Target, endonuclease III from Secundilactobacillus oryzae (possibly one domain of it): MLGVSNWLKTRNDDLDQFKRLRKADLRKELLTIKGIGNETADYILMYVLDKPTFMVDTYARRLFSMLGTEIPAKYDEFQRLVETNVTLDLDGFREFHALIVEFGKLVKRPVDFEQSFLAGQKLNL
Starting binder, an antibody Fv with a heavy and a light variable domain: VH: QVQLQQSGPGLVKPSQTLSLTCTVAGGSVSSPGDYWSWIRQPAGKGLEWIGRIYYDGDTDYNPSLKSRVTISVDTSKNQFSLRLSSVTAEDTAVYYCARTSVDFSDNSATFDVWGKGTTVTVSS VL: AIRMTQSPSSLSASVGDRVTITCQASQDIDSQLNWYQQKPGKAPKLLIYVAMIRITGVPSRFSGSGFGTDFTFTISSLQPEDIATYYCQQGLELPATFGQGTKLEIK

Structure prediction before any mutation:
Amino acid sequence: MLGVSNWLKTRNDDLDQFKRLRKADLRKELLTIKGIGNETADYILMYVLDKPTFMVDTYARRLFSMLGTEIPAKYDEFQRLVETNVTLDLDGFREFHALIVEFGKLVKRPVDFEQSFLAGQKLNL
Amino acid sequence: QVQLQQSGPGLVKPSQTLSLTCTVAGGSVSSPGDYWSWIRQPAGKGLEWIGRIYYDGDTDYNPSLKSRVTISVDTSKNQFSLRLSSVTAEDTAVYYCARTSVDFSDNSATFDVWGKGTTVTVSS
Amino acid sequence: AIRMTQSPSSLSASVGDRVTITCQASQDIDSQLNWYQQKPGKAPKLLIYVAMIRITGVPSRFSGSGFGTDFTFTISSLQPEDIATYYCQQGLELPATFGQGTKLEIK
Repeated sequence: MLGVSNWLKTRNDDLDQFKRLRKADLRKELLTIKGIGNETADYILMYVLDKPTFMVDTYARRLFSMLGTEIPAKYDEFQRLVETNVTLDLDGFREFHALIVEFGKLVKRPVDFEQSFLAGQKLNL
Repeated sequence: QVQLQQSGPGLVKPSQTLSLTCTVAGGSVSSPGDYWSWIRQPAGKGLEWIGRIYYDGDTDYNPSLKSRVTISVDTSKNQFSLRLSSVTAEDTAVYYCARTSVDFSDNSATFDVWGKGTTVTVSS
Repeated sequence: AIRMTQSPSSLSASVGDRVTITCQASQDIDSQLNWYQQKPGKAPKLLIYVAMIRITGVPSRFSGSGFGTDFTFTISSLQPEDIATYYCQQGLELPATFGQGTKLEIK
């Protein structure tokens, strides 16, 4: 993560300077760093820079697909769809991400979903 | 609406350097998070990833070709290019440029936009 | 490099048939598997990424599933315009690697 280290030095390793910036501007900067894609950028935004963020990972895509949600193909469109349709604070989004990951580790195939506590549930956004 | 426009010669002599250029239209080669790849396909065969470049000049090459490959970017012309040195008949293929958009891939290679291909024949 | 083994290498089916193509990775790639359609003389076209998500505009008859090493691509009701060669491709790590392709023909 030398690229992230160099990025932090642009504001003297002072996280509070970064946290004052808008999420969209920070995200744009993070994405200029080689090896930093959407998921890594959003992880840093949510867990390091305290920006409420829905992380669109494979687990999220699978869960929402199993719930019958019409999922936009693009990362940012799906992220926006979720973020505009839920009311969660920072801790809420962190817990949401953790729960989605834990569910996805156990529920990978449609038959697993039919045996899960979410069986029969639908989510229309 | 990003389109990739390929150019370069279709005939190259053995031992010479193959040189191809891809121009980004309807978008920017400098788009943050996007990667620009070259991929080739010998006639009637599968696809082989050659390498990629980020707009800052950082590259990743297929180890099978690394000693002979150079990929470069010219942000002022909105272009990226492939040079493959010391070609042989085994380098005869259709060569494609392709984009990995940050919208579809994080730390992976998902090729969502492709050029139309350039048929390159290596022949004496 | 991660090897991708696709089967069958070719198949013939009738309009309206359900078609299934399989792809196996030499190691666990989670869900980082893409499917491409290549019509004769054309560049590949991305249909499905992350094993299961259709690209905008791809008909719903195309679907994908799988996790880990074993993946499937299905055309629920084959149409004449689906004549093509189909490729799977892992995107987890570099070098990106493709299956050998499945040539699909209409009987």

Endonuclease III is a DNA repair enzyme. Every structure, contact and outcome below is computed; no laboratory affinity measurement supports any of it. Residues are numbered sequentially along each chain shown.

The site mixes helices and loops and is rich in positive charge: target Lys28, Lys34, Arg61, Arg62, Lys74, Lys108 and Arg109. Between these lie greasy patches (Leu31, Ile36, Ile71, Ala73), small polar residues (Thr32, Asn38, Thr58, Ser65) and a few acids (Glu39, Glu70, Asp76). In the starting model the heavy chain covers the stretch from Thr32 to Thr40 and the loop at Lys74, while the light chain sits over Thr58, Arg61 and Arg62. Each step mutates the incumbent, the best design so far.

## Step 1: light M52L

Good or bad for binding: light M52L, in CDR-L2?

Result: Good, by prediction, and the mutation is kept. Met52 lies against target Arg61 and Arg62; Leu52 only grazes Arg61 and Ser65. Heavy Phe104 also loses Ala73, and light Tyr49 its hydrogen bond to Arg61. Fewer contacts accompany a better ranking, so the contacts do not explain this gain.

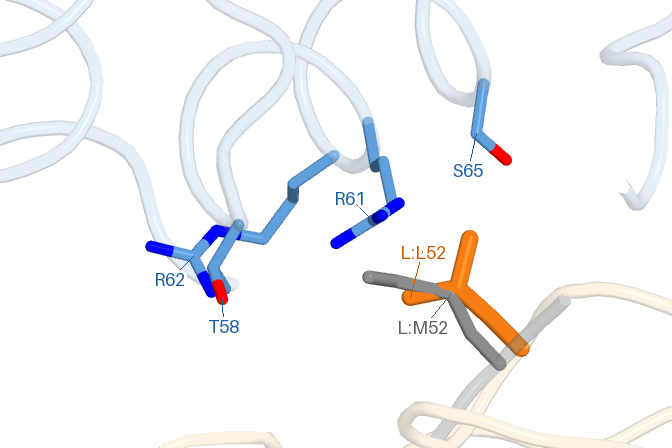
Light M52L, old side chain gray and new one orange, with target Thr58, Arg61, Arg62 and Ser65 in blue. Only one of the repeated predictions is pictured each time, with dashes for its possible hydrogen bonds; the description keeps to bonds found in a majority of the models.

## Step 2: heavy P32D + light I53V

Imagine a binder that differs from the incumbent only by heavy P32D (CDR-H1) + light I53V (CDR-L2). How would its affinity compare?

Result: Higher predicted affinity; both mutations are kept. Heavy Pro32 rests on target Thr32, whereas Asp32 just brushes Leu31 and Thr32. Light Ile53 touches Arg61 and Ile71; Val53 touches Arg61, Arg62 and Ser65. The pose shifts, and light Tyr49 regains its hydrogen bond to Arg61 but gives up one to the backbone of Ala73. An added negative charge probably suits this basic surface, though the pair cannot be separated.

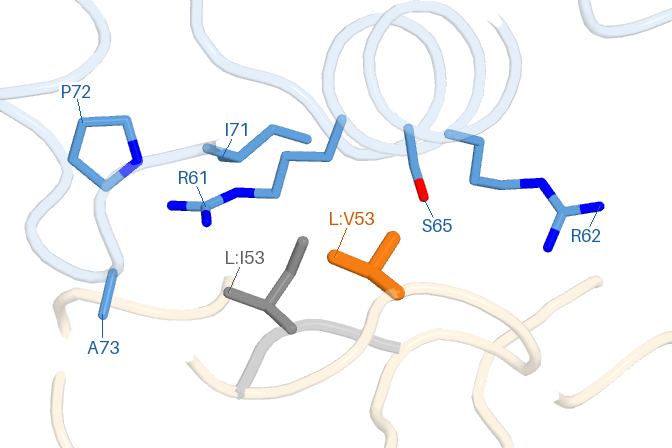
Light I53V with target Arg61, Arg62, Ser65, Ile71, Pro72 and Ala73.

## Step 3: heavy F104G + heavy N107K

Is heavy F104G + heavy N107K, both in CDR-H3, likely to be harmful to binding?

Result: No, a large benefit is predicted, and both are kept. Phe104 offers a backbone hydrogen bond to target Arg61; Gly104 instead pairs backbone to backbone with Asn38 and Glu39. Residue 107 has no steady contact before or after. As the pose shifts, heavy Asp32 forms a salt bridge with Lys28 and heavy Asp34 one with Lys74, while heavy Asp56 loses its own with Lys34. Glycine's small size may let the loop backbone come close.

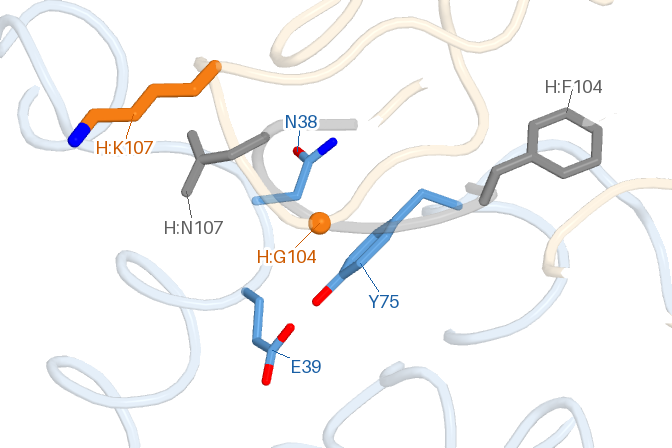
Heavy F104G + N107K, the old binder laid onto the new pose, with target Asn38, Glu39 and Tyr75.

## Step 4: heavy Y55R + heavy D58K + heavy S101T

How does heavy Y55R + D58K (both CDR-H2) + S101T (CDR-H3) alter the way the binder recognises the target?

Result: Recognition is predicted to worsen greatly, so the incumbent stays. There, Tyr55 hydrogen-bonds to target Lys28, Asp58 forms a salt bridge with Lys34, and Ser101 touches Lys74 and pairs backbone to backbone with Tyr75. The variant's pose is too uncertain to read new contacts. D58K would set lysine against lysine, a likely contributor, but three mutations share the blame.

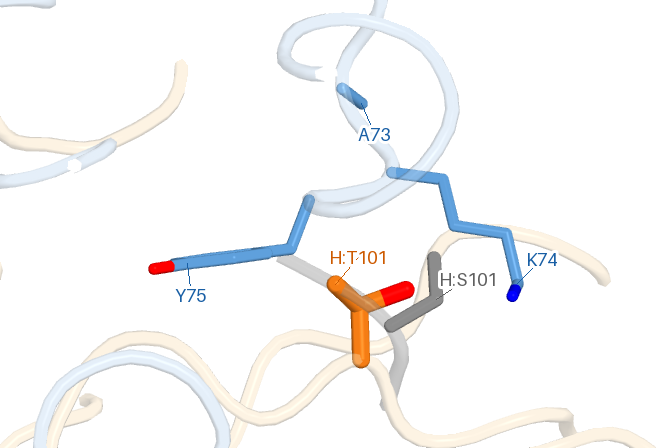
Heavy S101T with target Ala73, Lys74 and Tyr75.

## Step 5: heavy V102S + light V53I

Is predicted binding lower or higher after heavy V102S (CDR-H3) + light V53I (CDR-L2)?

Result: Lower, and the incumbent stays. Heavy Val102 sits on target Ala73 and makes a backbone hydrogen bond to Arg61; Ser102 makes one to Asn38 instead. Light Ile53 adds Arg61 to valine's contact with Ser65. Light Asp30 even gains a salt bridge with Arg62, while light Val50 loses Thr58. Polar serine is probably a poorer partner for Ala73, though the two effects stay entangled.

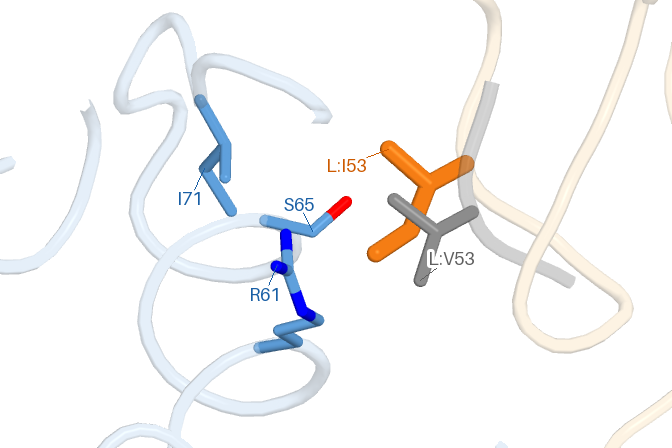
Light V53I with target Arg61, Ser65 and Ile71.

## Step 6: heavy S31T + heavy T100S + light V50I

Is it correct to say that heavy S31T (CDR-H1) + heavy T100S (CDR-H3) + light V50I (CDR-L2) outperforms the incumbent?

Result: Correct, according to the prediction, and all three are kept. Heavy Ser31 hydrogen-bonds to target Lys74; Thr31 merely skims Lys74 and Asp76. Heavy residue 100 has no steady contact either way. Light Val50 touches Thr58, and Ile50 touches both Thr58 and Arg61. Isoleucine's extra size may help it reach further, but no single mutation can claim the gain.

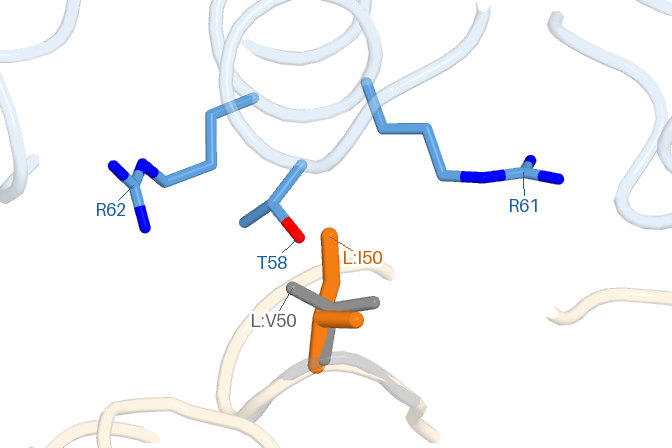
Light V50I with target Thr58, Arg61 and Arg62.

## Step 7: heavy S101Y + light L52W

Good or bad for binding: heavy S101Y (CDR-H3) + light L52W (CDR-L2)?

Result: Bad, by a wide predicted margin; the incumbent stays. Its Ser101 touches target Lys74 and pairs backbone to backbone with Tyr75, and its light Leu52 lies on Arg62. The variant's pose cannot be trusted, so its contacts are unknown. Both mutations add a bulky ring, and one or both may simply not fit.

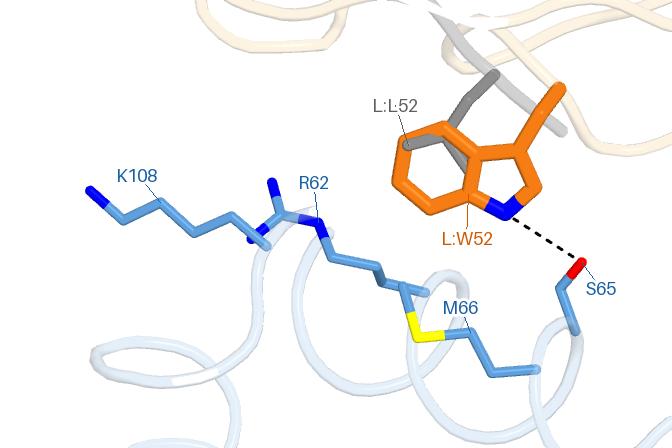
Light L52W with target Arg62, Ser65, Met66 and Lys108.

## Step 8: heavy Y55D

Imagine a binder that differs from the incumbent only by heavy Y55D, in CDR-H2. How would its affinity compare?

Result: Much lower predicted affinity; the incumbent stays. Tyr55 hydrogen-bonds to target Lys28, and the model gives no reliable pose once it is replaced. Aspartate's charge should suit a lysine, so charge alone does not account for the loss. Losing tyrosine's large aromatic ring may matter more, which would also fit Y55R in step 4.

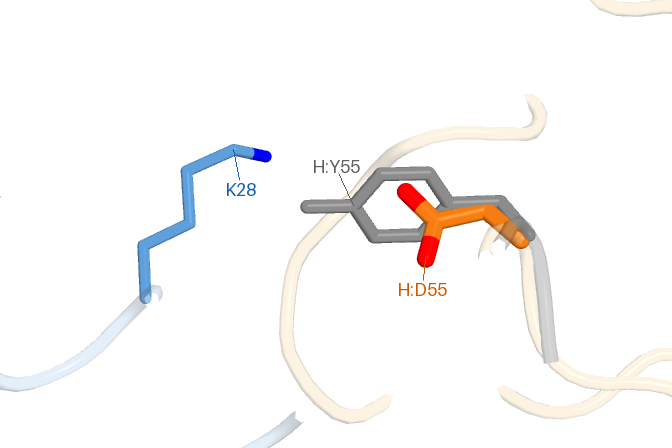
Heavy Y55D with target Lys28.

## Step 9: heavy Y54D + heavy R99T

Is heavy Y54D (CDR-H2) + heavy R99T (CDR-H3) likely to be harmful to binding?

Result: Yes, severely, by prediction; the incumbent stays. Tyr54 rests on target Leu31, and Arg99 lies along Lys74 despite their like charges. Asp54 and Thr99 hold nothing steadily. The pose shifts, costing heavy Asp34 its salt bridge with Lys74 and heavy Gly33 its backbone hydrogen bond to Asn38. Charged aspartate is probably a poor match for greasy Leu31, but R99T may contribute too.

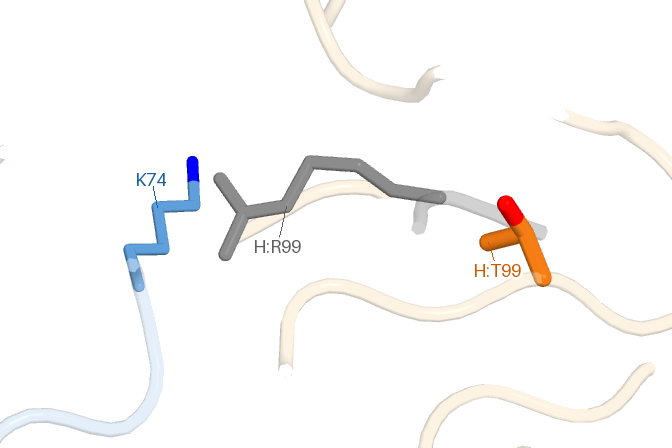
Heavy R99T with target Lys74.

## Step 10: heavy G33E + light Y49F

How does heavy G33E (CDR-H1) + light Y49F (framework) alter the way the binder recognises the target?

Result: Recognition is predicted to worsen greatly, and the incumbent stays. Heavy Gly33 makes a backbone hydrogen bond to target Asn38; light Tyr49 lies on Arg61 and Ala73 and hydrogen-bonds to Arg61. No dependable pose emerges for the variant. Phenylalanine lacks the hydroxyl needed for tyrosine's hydrogen bond, a plausible part of the loss, with G33E's share unknown.

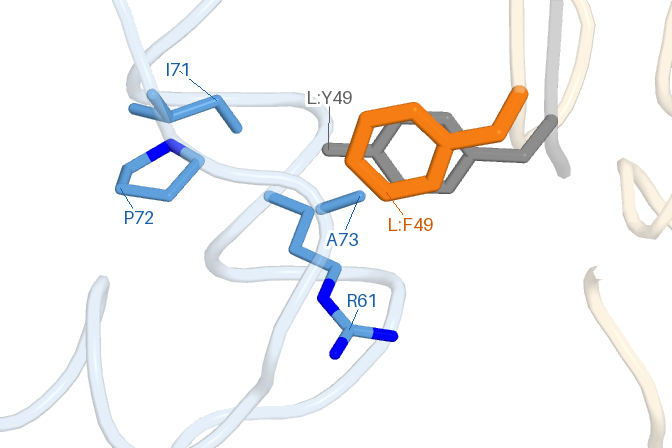
Light Y49F with target Arg61, Ile71, Pro72 and Ala73.

## Step 11: heavy D56E + light S31T

Is predicted binding lower or higher after heavy D56E (CDR-H2) + light S31T (CDR-L1)?

Result: Neither; it is essentially the same, and the incumbent stays. Heavy Asp56 skims target Thr32, while Glu56 settles against it. Light residue 31 grazes Thr58 and Arg62 as serine or threonine. Both mutations preserve the chemical character of the side chain, which probably explains the small effect.

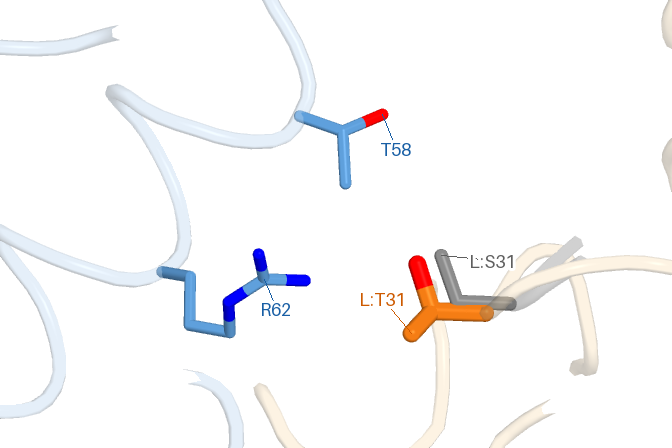
Light S31T with target Thr58 and Arg62.

## Step 12: heavy V102S + light Q32N

Is it correct to say that heavy V102S (CDR-H3) + light Q32N (CDR-L1) outperforms the incumbent?

Result: Incorrect; it is predicted to fall far short, and the incumbent stays. Val102 again touches target Ala73 and makes a backbone hydrogen bond to Arg61, while light Gln32 hydrogen-bonds to Thr58. The variant's pose is unreliable. Asparagine is shorter than glutamine and may not reach Thr58, but V102S also accompanied the loss in step 5.

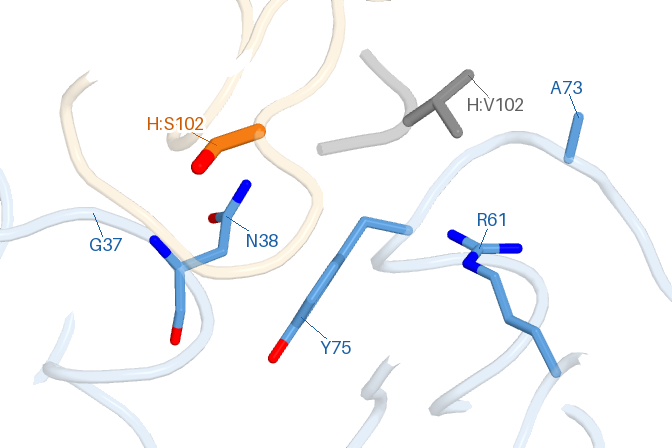
Heavy V102S, laid onto the earlier design's pose, with target Gly37, Asn38, Arg61, Ala73 and Tyr75.

## Step 13: heavy D106E + light S31L

Good or bad for binding: heavy D106E (CDR-H3) + light S31L (CDR-L1)?

Result: Bad, with a large predicted loss; the incumbent stays. Heavy Asp106 nestles against target Gly35 and Ile36, and light Ser31 grazes Thr58 and Arg62. No trustworthy pose shows what replaces these contacts. Glutamate keeps the charge but is longer, so a tight fit at 106 may be disturbed; greasy Leu31 is an equally open suspect.

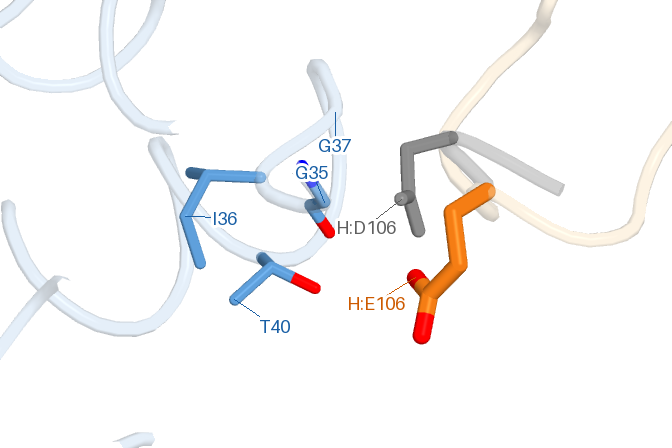
Heavy D106E with target Gly35, Ile36, Gly37 and Thr40.

## Step 14: heavy G104Y

Imagine a binder that differs from the incumbent only by heavy G104Y, in CDR-H3. How would its affinity compare?

Result: Much lower predicted affinity; the incumbent stays. Gly104 pairs backbone to backbone with target Asn38 and Glu39, and Tyr104 has no steady contact. In the shifted pose heavy Asp56 gains a salt bridge with Lys34, but heavy Asp34 loses its own with Lys74. The bulky side chain probably keeps the loop from its close approach, in keeping with step 3.

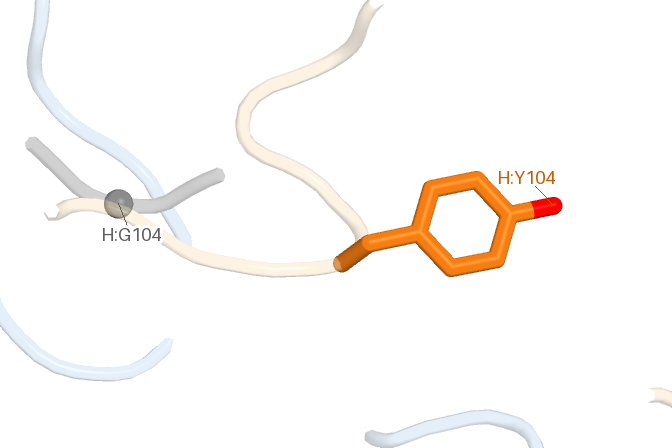
Heavy G104Y, the old binder laid onto the new pose, with no target residue close enough to be drawn.

## The final design

The best design overall is the incumbent from step 6, predicted to bind far better than the start. It carries heavy S31T + P32D + T100S + F104G + N107K and light V50I + M52L + I53V.

Final binder: VH: QVQLQQSGPGLVKPSQTLSLTCTVAGGSVSTDGDYWSWIRQPAGKGLEWIGRIYYDGDTDYNPSLKSRVTISVDTSKNQFSLRLSSVTAEDTAVYYCARSSVDGSDKSATFDVWGKGTTVTVSS VL: AIRMTQSPSSLSASVGDRVTITCQASQDIDSQLNWYQQKPGKAPKLLIYIALVRITGVPSRFSGSGFGTDFTFTISSLQPEDIATYYCQQGLELPATFGQGTKLEIK

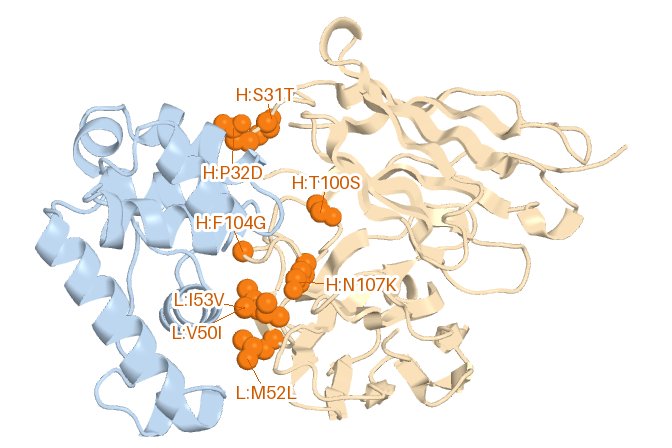
The whole final complex, target pale blue and binder pale orange, with side chains that differ from the start as orange spheres.

## What this target wants from a binder

The predictions favor acids facing the lysines: heavy Asp32 near Lys28, Asp34 near Lys74, and Asp58 and Asp60 near Lys34. Positive charge at 58 is best avoided, though it was tried only alongside other mutations.

Heavy 104 wants glycine, the clearest lesson, since tyrosine alone undoes much of the predicted binding. Heavy 55 wants tyrosine: aspartate fails alone, and arginine fails in company. More tentatively, keep heavy Tyr54 on Leu31, Val102 on Ala73, a small residue at 101, and aspartate at 106.

On the light chain, medium-sized greasy residues at 50, 52 and 53 suit the Thr58 to Ser65 helix, and tryptophan at 52 is a risk. Tyr49 and Gln32 look worth keeping for their hydrogen bonds to Arg61 and Thr58. Light 31 tolerates serine or threonine; leucine there is doubtful.